The target was Hit family protein 1 from Penicillium.

Target sequence: MPLTPGHVLVAPRRHYEMLGDMGVQAGQEMGKWLPIISRVVTKTIFGEDPDRHWNVVQNNGARAAQVVPHVHFHIIPRPQTEGVHKPGFAMFGRGQRSELDDDEGEELSRAMRAELVQEIKRIHREEGIDLSADLVDRGKL

Starting nanobody, numbered sequentially along the chain: QVQLVESGGGLVQAGGSLRLSCAASGSLSNVIRAGWYRQAPGKQRELVAAIILKRFRIYADSVKGRFTLSRDNAKNTVYLQMNSLKPEDTAVYYCNVLIGGDYWGQGTQVTVSS

This is the structural model for those sequences.
Amino acid sequence: MPLTPGHVLVAPRRHYEMLGDMGVQAGQEMGKWLPIISRVVTKTIFGEDPDRHWNVVQNNGARAAQVVPHVHFHIIPRPQTEGVHKPGFAMFGRGQRSELDDDEGEELSRAMRAELVQEIKRIHREEGIDLSADLVDRGKL
Amino acid sequence: QVQLVESGGGLVQAGGSLRLSCAASGSLSNVIRAGWYRQAPGKQRELVAAIILKRFRIYADSVKGRFTLSRDNAKNTVYLQMNSLKPEDTAVYYCNVLIGGDYWGQGTQVTVSS
């Protein structure tokens, strides 16, 4: 099935089954990265377009459509598209190999990583926060 | 290095059609995003239409149903067929390709008269 372009997953390194299991420190770390990854993903997909729309979705429990028993946040770009668009499936990352050409997934990863490097530099310059040490360890993209 | 050469712009009456072409100097096989942006005077550049990862097509709401994006891989060319043109479509149209790097054409003027 076709994938939503730029759909990524963001998950904490430690295992937490549901969002409520995360402590304050883990929650703060996640809250720091969700906006950053959102900006990176949407800039990579939409480029110079200021009209960027996306979802951030996190499910807790089987009745809420949690399939894998780990906290993970879906970041889902939402273009106005006439192409095939399947909500909720992984575009990229842990499960994306079966849905994307290996070349295609690798190129998207490289583009997102390049954009992430630029965003980390911007944050350091404009917000005074140096996240460069975290970049390599996170593997976010 | 990818060079992009745009063609097909011009002056057209409202209701008319134009077809923009963007020829790339190299293969677009591994393109992440290829498409068209436009910028009218005093406005920000906006996405008009793009192909993402070979198979997803996205369009601005303002052009949906009127513009059609296509690609000819053998010619490494991206096309924008613009039908039912309106004066508000008047802008400089830019070809853009993201493939290892982010590349832009020089822009081609489209002017739609009443």
């Amino acid at each position: 099935m076709p994938l939503t372009p730029g759909h990524v997953l963001v998950a904490p390194r430690r295992h937490y089954e549901m969002l409520g299991d995360m402590g304050v420190q883990a929650g703060q770390e996640m809250g720091k990265w969700l906006p950053i990854i959102s900006r990176v993903v949407t800039k990579t997909i939409f480029g110079e377009d200021p009209d960027r729309h996306w979802n951030v979705v996190q499910n807790n429990g089987a009745r809420a459509a949690q399939v894998v028993p780990h906290v993970h946040f879906h970041i889902i770009p939402r273009p106005q598209t006439e192409g095939v668009h399947k909500p909720g499936f992984a575009m990229f990352g842990r499960g994306q190999r079966s849905e994307l050409d290996d070349d295609e997934g690798e190129e998207l990863s490289r583009a997102m990583r390049a954009e992430l490097v630029q965003e980390i530099k911007r944050i350091h310059r404009e917000e005074g926060i140096d996240l460069s040490a975290d970049l390599v360890d996170r593997g976010k993209l | 290095q990818v060079q992009l050469v745009e063609s097909g712009g011009g002056l057209v009456q409202a209701g008319g059609s134009l077809r923009l072409s963007c020829a790339a100097s190299g293969s677009l096989s591994n393109v992440i995003r290829a498409g068209w942006y436009r910028q009218a005077p005093g406005k920000q550049r906006e996405l008009v239409a793009a192909i993402i990862l070979k198979r997803f097509r996205i369009y601005a709401d303002s052009v949906k149903g009127r513009f059609t994006l296509s690609r000819d891989n053998a010619k490494n060319t991206v096309y924008l067929q613009m039908n039912s043109l309106k004066p508000e479509d008047t802008a400089v149209y830019y070809c853009n390709v993201l493939i290892g790097g982010d590349y832009w054409g020089q822009g081609t003027q489209v002017t739609v008269s009443s």

Every structure and binding outcome described here was predicted by computation rather than measured.

## Positions 32 and 100

Introduced into the binder together, isoleucine 32 to valine and glycine 100 to aspartate were a predicted improvement for binding. In CDR1, the shorter Val32 still packed against target Glu107 but exchanged Leu108 for Ala111 on the same helix. Position 100, in CDR3, made no lasting contact before or after. Binder Leu47 gained a backbone hydrogen bond to target Asp49, while binder Lys54 lost its salt bridge to Asp101. This variant became the parent.

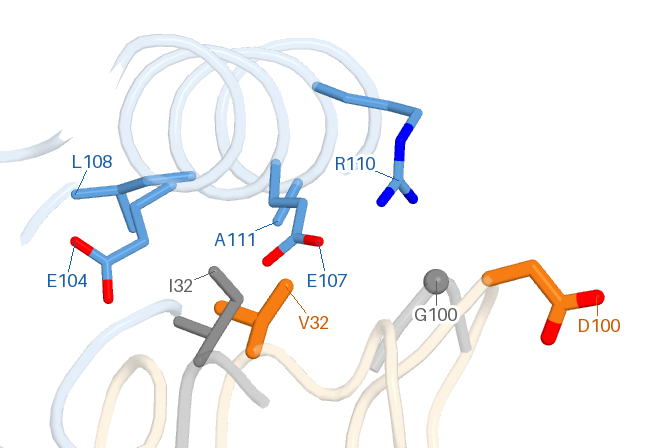
Isoleucine 32 to valine and glycine 100 to aspartate, with old side chains gray, new ones orange and target residues, including Glu107, Leu108 and Ala111, blue. Each close-up shows one of several predicted models, with close polar atoms joined by dashes; the description keeps to bonds found in a majority of the models.

## Positions 28, 53 and 58

With leucine 28 to isoleucine, leucine 53 to glycine and isoleucine 58 to methionine, predicted affinity was higher. In CDR2, Met58 retained target Phe46 and Pro79 and also reached Ile45, a hydrophobic patch suited to a long, flexible side chain. Gly53 gave up packing against target Leu100, Glu104 and Leu108, but perhaps freed its neighbor: binder Lys54 regained the Asp101 salt bridge and formed a backbone hydrogen bond to Glu104. Position 28 stayed off the interface. All three mutations were carried forward.

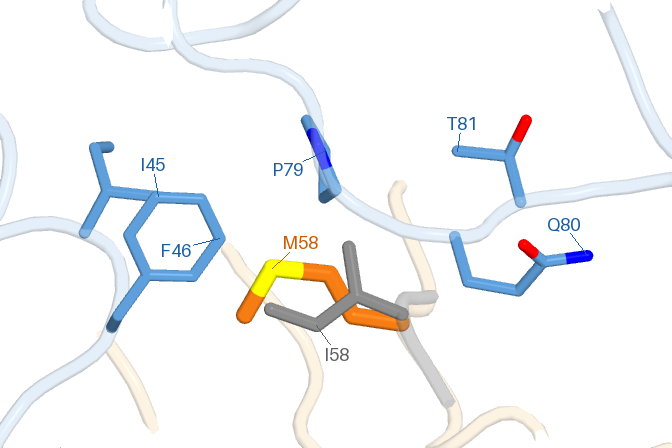
Isoleucine 58 to methionine, with target Ile45, Phe46 and Pro79.

## Positions 31, 52, 57 and 99

The variant combining valine 31 to alanine, isoleucine 52 to valine, arginine 57 to tyrosine and isoleucine 99 to leucine seemingly had higher modelled affinity than the parent. The contacts did not explain why. Val52 packed on target Pro5 as isoleucine had, Tyr57 only grazed Thr81, and positions 31 and 99 had no persistent partners. This variant became the new parent.

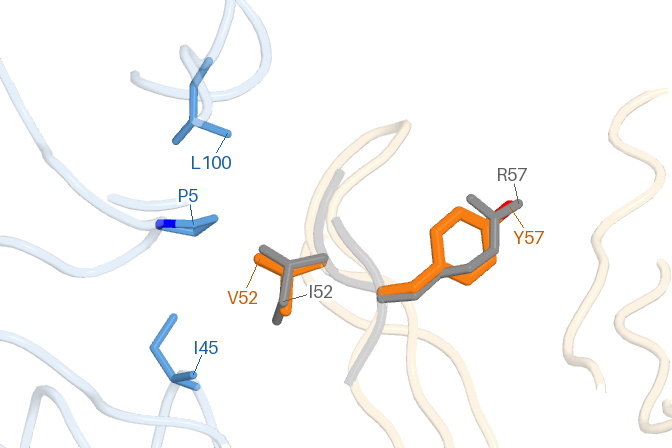
Arginine 57 to tyrosine and isoleucine 52 to valine, with target Pro5, Ile45 and Leu100.

## Positions 30, 32 and 52

Asparagine 30 to glutamine, valine 32 to isoleucine and valine 52 to serine gave a variant predicted to bind far more weakly. It could not be placed reliably on the target. Because Ile32 had been accommodated in the starting design, suspicion fell more on polar Ser52, a poor partner for the ring of target Pro5. The parent was kept.

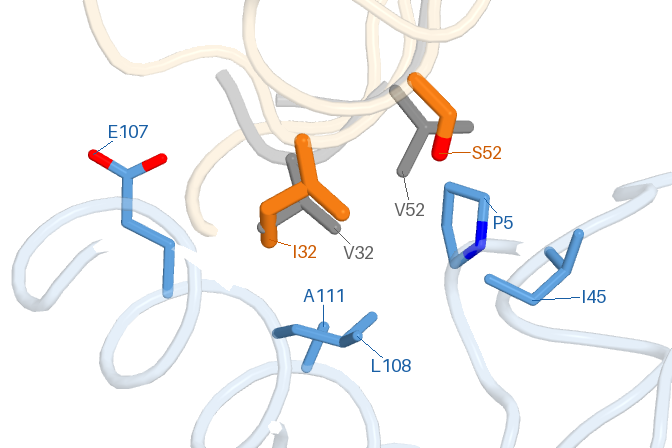
Valine 32 to isoleucine and valine 52 to serine, with target Pro5, Glu107, Leu108 and Ala111.

## Positions 53, 55, 56 and 59

With glycine 53 to serine, arginine 55 to glycine, phenylalanine 56 to leucine and tyrosine 59 to arginine, predicted binding worsened. The binder shifted, Leu56 lost target Thr4, and binder Val52 left Pro5. Arg59 traded packing on target Thr81 for a salt bridge to Glu82, which apparently did not compensate for the loosened hydrophobic contacts. None was retained.

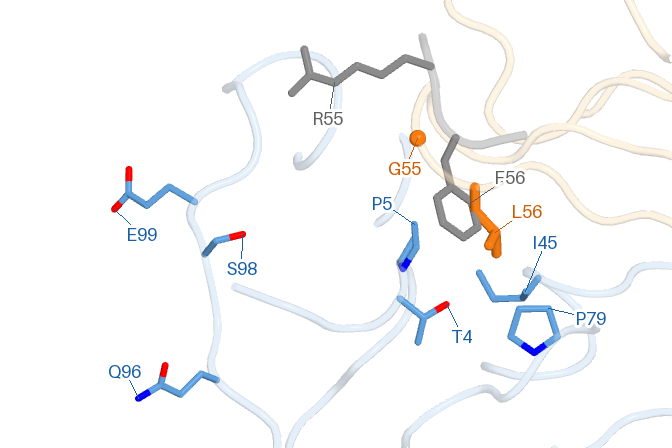
Phenylalanine 56 to leucine and arginine 55 to glycine, with target Thr4, Pro5, Pro79 and Glu99.

## Positions 30, 32, 53 and 59

Asparagine 30 to lysine, valine 32 to phenylalanine, glycine 53 to lysine and tyrosine 59 to threonine destabilized the modelled complex. The larger Phe32 added contacts with target Thr44 and Ile45, but Lys53 only brushed its surroundings and Thr59 lost Thr81. Binder Lys54 let go of target Glu104, and binder Phe56 of Thr4, suggesting that added bulk displaced CDR2. The parent remained.

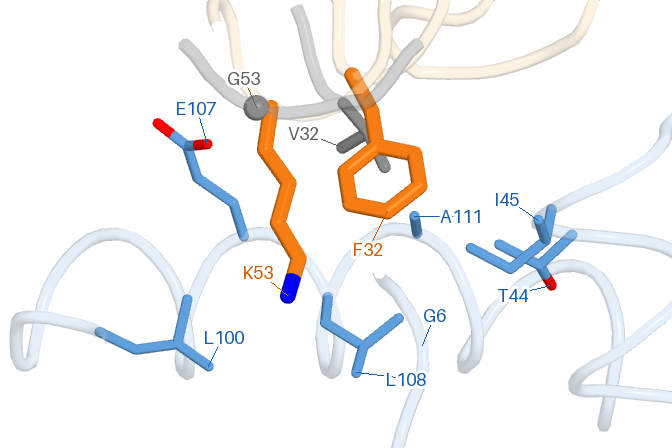
Valine 32 to phenylalanine and glycine 53 to lysine, with target Thr44, Ile45, Leu100 and Glu107.

## Positions 32, 33, 56 and 57

Together, valine 32 to asparagine, arginine 33 to glutamate, phenylalanine 56 to glutamine and tyrosine 57 to serine were a large predicted setback. No dependable binding arrangement emerged, and the variant was dropped. Two hydrophobic contact residues had become polar, and glutamate could not donate a hydrogen bond to the target Thr44 backbone as arginine could.

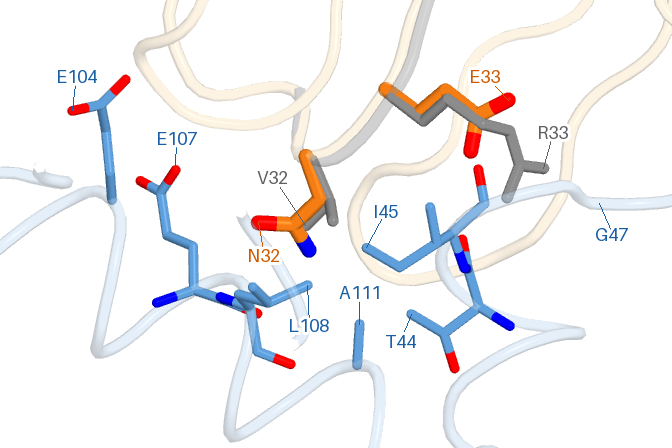
Arginine 33 to glutamate and valine 32 to asparagine, laid onto the parent's pose, with target Thr44, Glu107 and Leu108.

## Positions 33, 53, 56 and 59

Once arginine 33 to tyrosine, glycine 53 to leucine, phenylalanine 56 to tyrosine and tyrosine 59 to glutamate were present, expected affinity was much lower. The binder's placement was uncertain, so no contacts could be compared. Possible causes included losing the arginine's bond to target Thr44 and bringing negative charge near target Glu82. The parent stood.

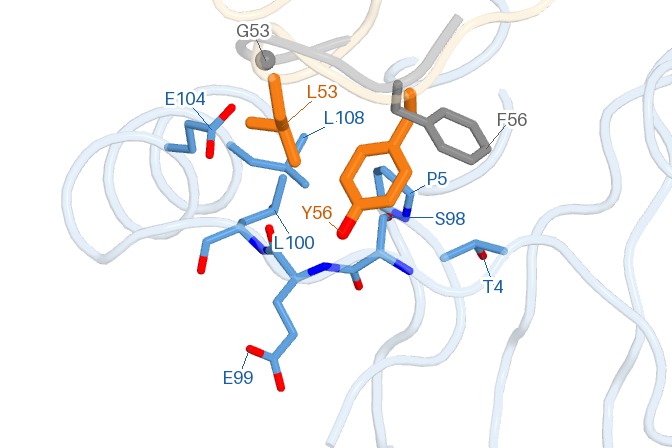
Phenylalanine 56 to tyrosine and glycine 53 to leucine, laid onto the parent's pose, with target Thr4, Pro5, Leu100 and Glu104.

## Positions 54, 55, 56 and 98

For lysine 54 to serine, arginine 55 to tyrosine, phenylalanine 56 to leucine and leucine 98 to phenylalanine, computed affinity appeared far below the parent's. This variant also lacked a trustworthy pose and was discarded. It removed two positive charges facing acidic target residues Glu99, Asp101 and Glu104, as well as the ring covering Thr4, Pro5 and Pro79.

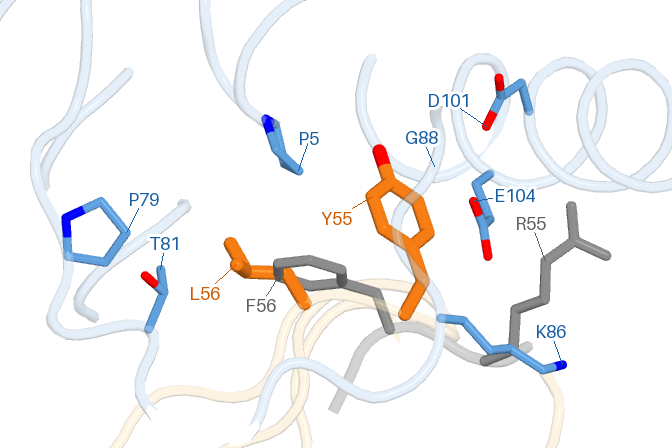
Phenylalanine 56 to leucine and arginine 55 to tyrosine, with target Pro5, Pro79, Asp101 and Glu104.

## Positions 32, 53 and 56

Against the parent, the variant with valine 32 to arginine, glycine 53 to phenylalanine and phenylalanine 56 to tyrosine was predicted to bind far more weakly. No clear binding mode was found. All three side chains had grown, so crowding was plausible, particularly along the target helix bearing Glu104 and Leu108. None was carried forward.

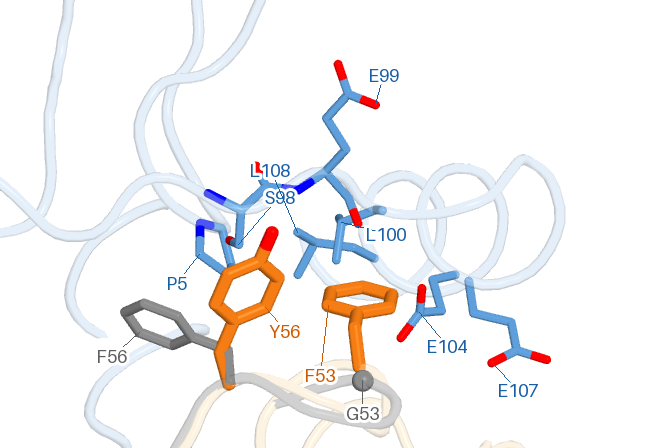
Phenylalanine 56 to tyrosine and glycine 53 to phenylalanine, laid onto the parent's pose, with target Pro5, Glu104 and Leu108.

## Positions 56 and 59

With phenylalanine 56 to valine and tyrosine 59 to threonine, predicted binding worsened sharply. Val56 held only target Pro5, losing Thr4 and Pro79, while Thr59 replaced packing on Thr81 with a backbone hydrogen bond to Gln80. Binder Met58 lost target Ile45, and binder Val32 lost Ala111. New polar contacts, including a salt bridge from binder Lys54 to target Glu104, seemed a poor substitute for the two aromatic rings. The parent was retained.

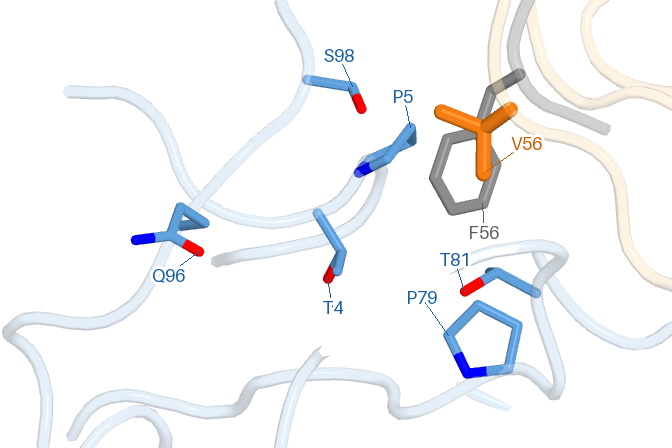
Phenylalanine 56 to valine, with target Thr4, Pro5 and Pro79.

## Positions 30, 52, 56 and 57

Asparagine 30 to glutamate, valine 52 to glutamate, phenylalanine 56 to leucine and tyrosine 57 to phenylalanine strongly destabilized the predicted complex. Its geometry was unresolved, and the variant was set aside. In the parent's arrangement, Glu52 would have pressed a charge against nonpolar target Pro5, and Glu30 might have been repelled by target Glu107.

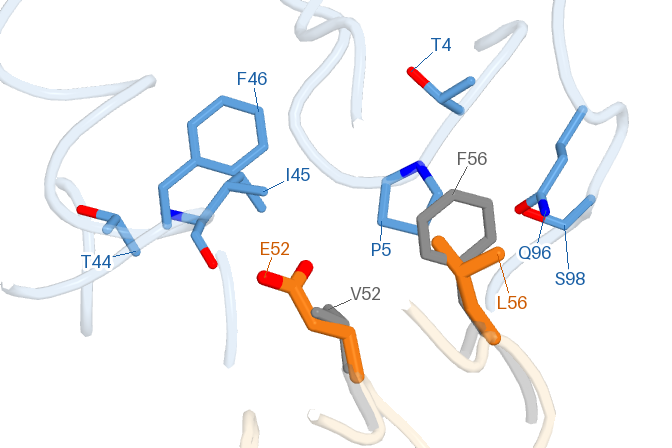
Phenylalanine 56 to leucine and valine 52 to glutamate, laid onto the parent's pose, with target Thr4, Pro5 and Ile45.

## Positions 30, 32 and 53

In combination, asparagine 30 to valine, valine 32 to alanine and glycine 53 to isoleucine were a setback for predicted binding. Ala32 reached only target Leu108, losing Glu107 and Ala111. Ile53 packed on target Leu100, Glu104 and Leu108, much as the original leucine had. However, binder Lys54 lost its backbone hydrogen bond and binder Phe56 left target Thr4 and Pro79, so filling this space may have cost neighboring contacts. The parent stayed.

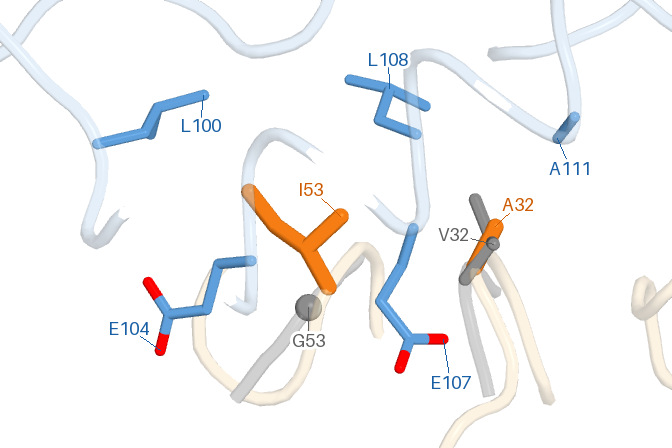
Valine 32 to alanine and glycine 53 to isoleucine, with target Leu100, Glu104, Leu108 and Ala111.

## Positions 33, 52, 57 and 98

After arginine 33 to glutamine, valine 52 to serine, tyrosine 57 to histidine and leucine 98 to glutamate, expected affinity was far lower. No credible pose resulted. The shorter glutamine may not have reached the target Thr44 backbone, and serine again offered Pro5 little nonpolar surface. These mutations were not kept.

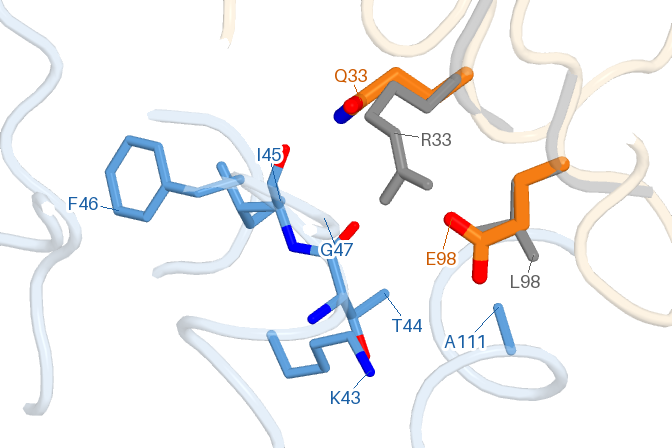
Arginine 33 to glutamine and leucine 98 to glutamate, laid onto the parent's pose, with target Thr44, Ile45 and Ala111.

## Positions 53, 54 and 58

With glycine 53 to lysine, lysine 54 to histidine and methionine 58 to tyrosine, modelled affinity seemingly fell far below the parent's. His54 hydrogen-bonded to target Glu107 but lacked lysine's salt bridge to Asp101 and backbone bond to Glu104. The more rigid Tyr58 missed target Ile45, and binder Phe56 lost Pro79. Although Lys53 packed on target Pro5 and Glu104, and binder Arg55 bridged to Asp101 and Glu104, these gains apparently did not offset the losses. The parent was kept.

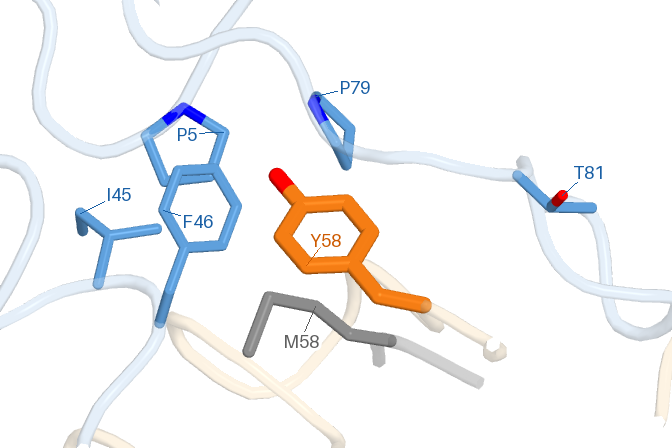
Methionine 58 to tyrosine, with target Ile45, Phe46 and Pro79.

## The resulting design

The best design was the third variant, which accumulated the mutations of the first three. It was predicted to bind far better than the starting nanobody, with moderate confidence in its interface.

Final sequence: QVQLVESGGGLVQAGGSLRLSCAASGSISNAVRAGWYRQAPGKQRELVAAIVGKRFYMYADSVKGRFTLSRDNAKNTVYLQMNSLKPEDTAVYYCNVLLDGDYWGQGTQVTVSS

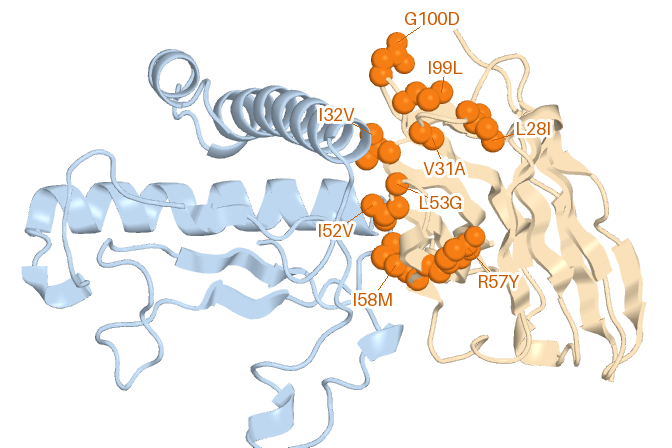
The final complex, with the target pale blue, the binder pale orange and side chains differing from the start as orange spheres.

## What the predictions favored

The predictions favored a hydrophobic CDR2 face: Phe56 across target Thr4, Pro5 and Pro79, a small aliphatic residue at 52 against Pro5, flexible Met58 on Ile45, Phe46 and Pro79, and Tyr59 on Thr81. They also favored glycine at 53 beside a positive Lys54 engaging target Asp101 and Glu104. In CDR1, compact Val32 fitted the target helix at Glu107, Leu108 and Ala111, and Arg33 bonded to the Thr44 backbone. Framework residues Tyr37, Gln44, Leu47 and Trp104, never varied, covered target Phe46 and Glu48 to Pro50, while binder Asp61 met Gln80.

The changes to avoid were replacing Phe56, Tyr59, Arg33 or Lys54, making position 52 polar, adding a side chain at 53, and moving position 32 away from valine. Because every variant carried several mutations, these preferences were inferences from combinations, and no single residue's contribution was isolated.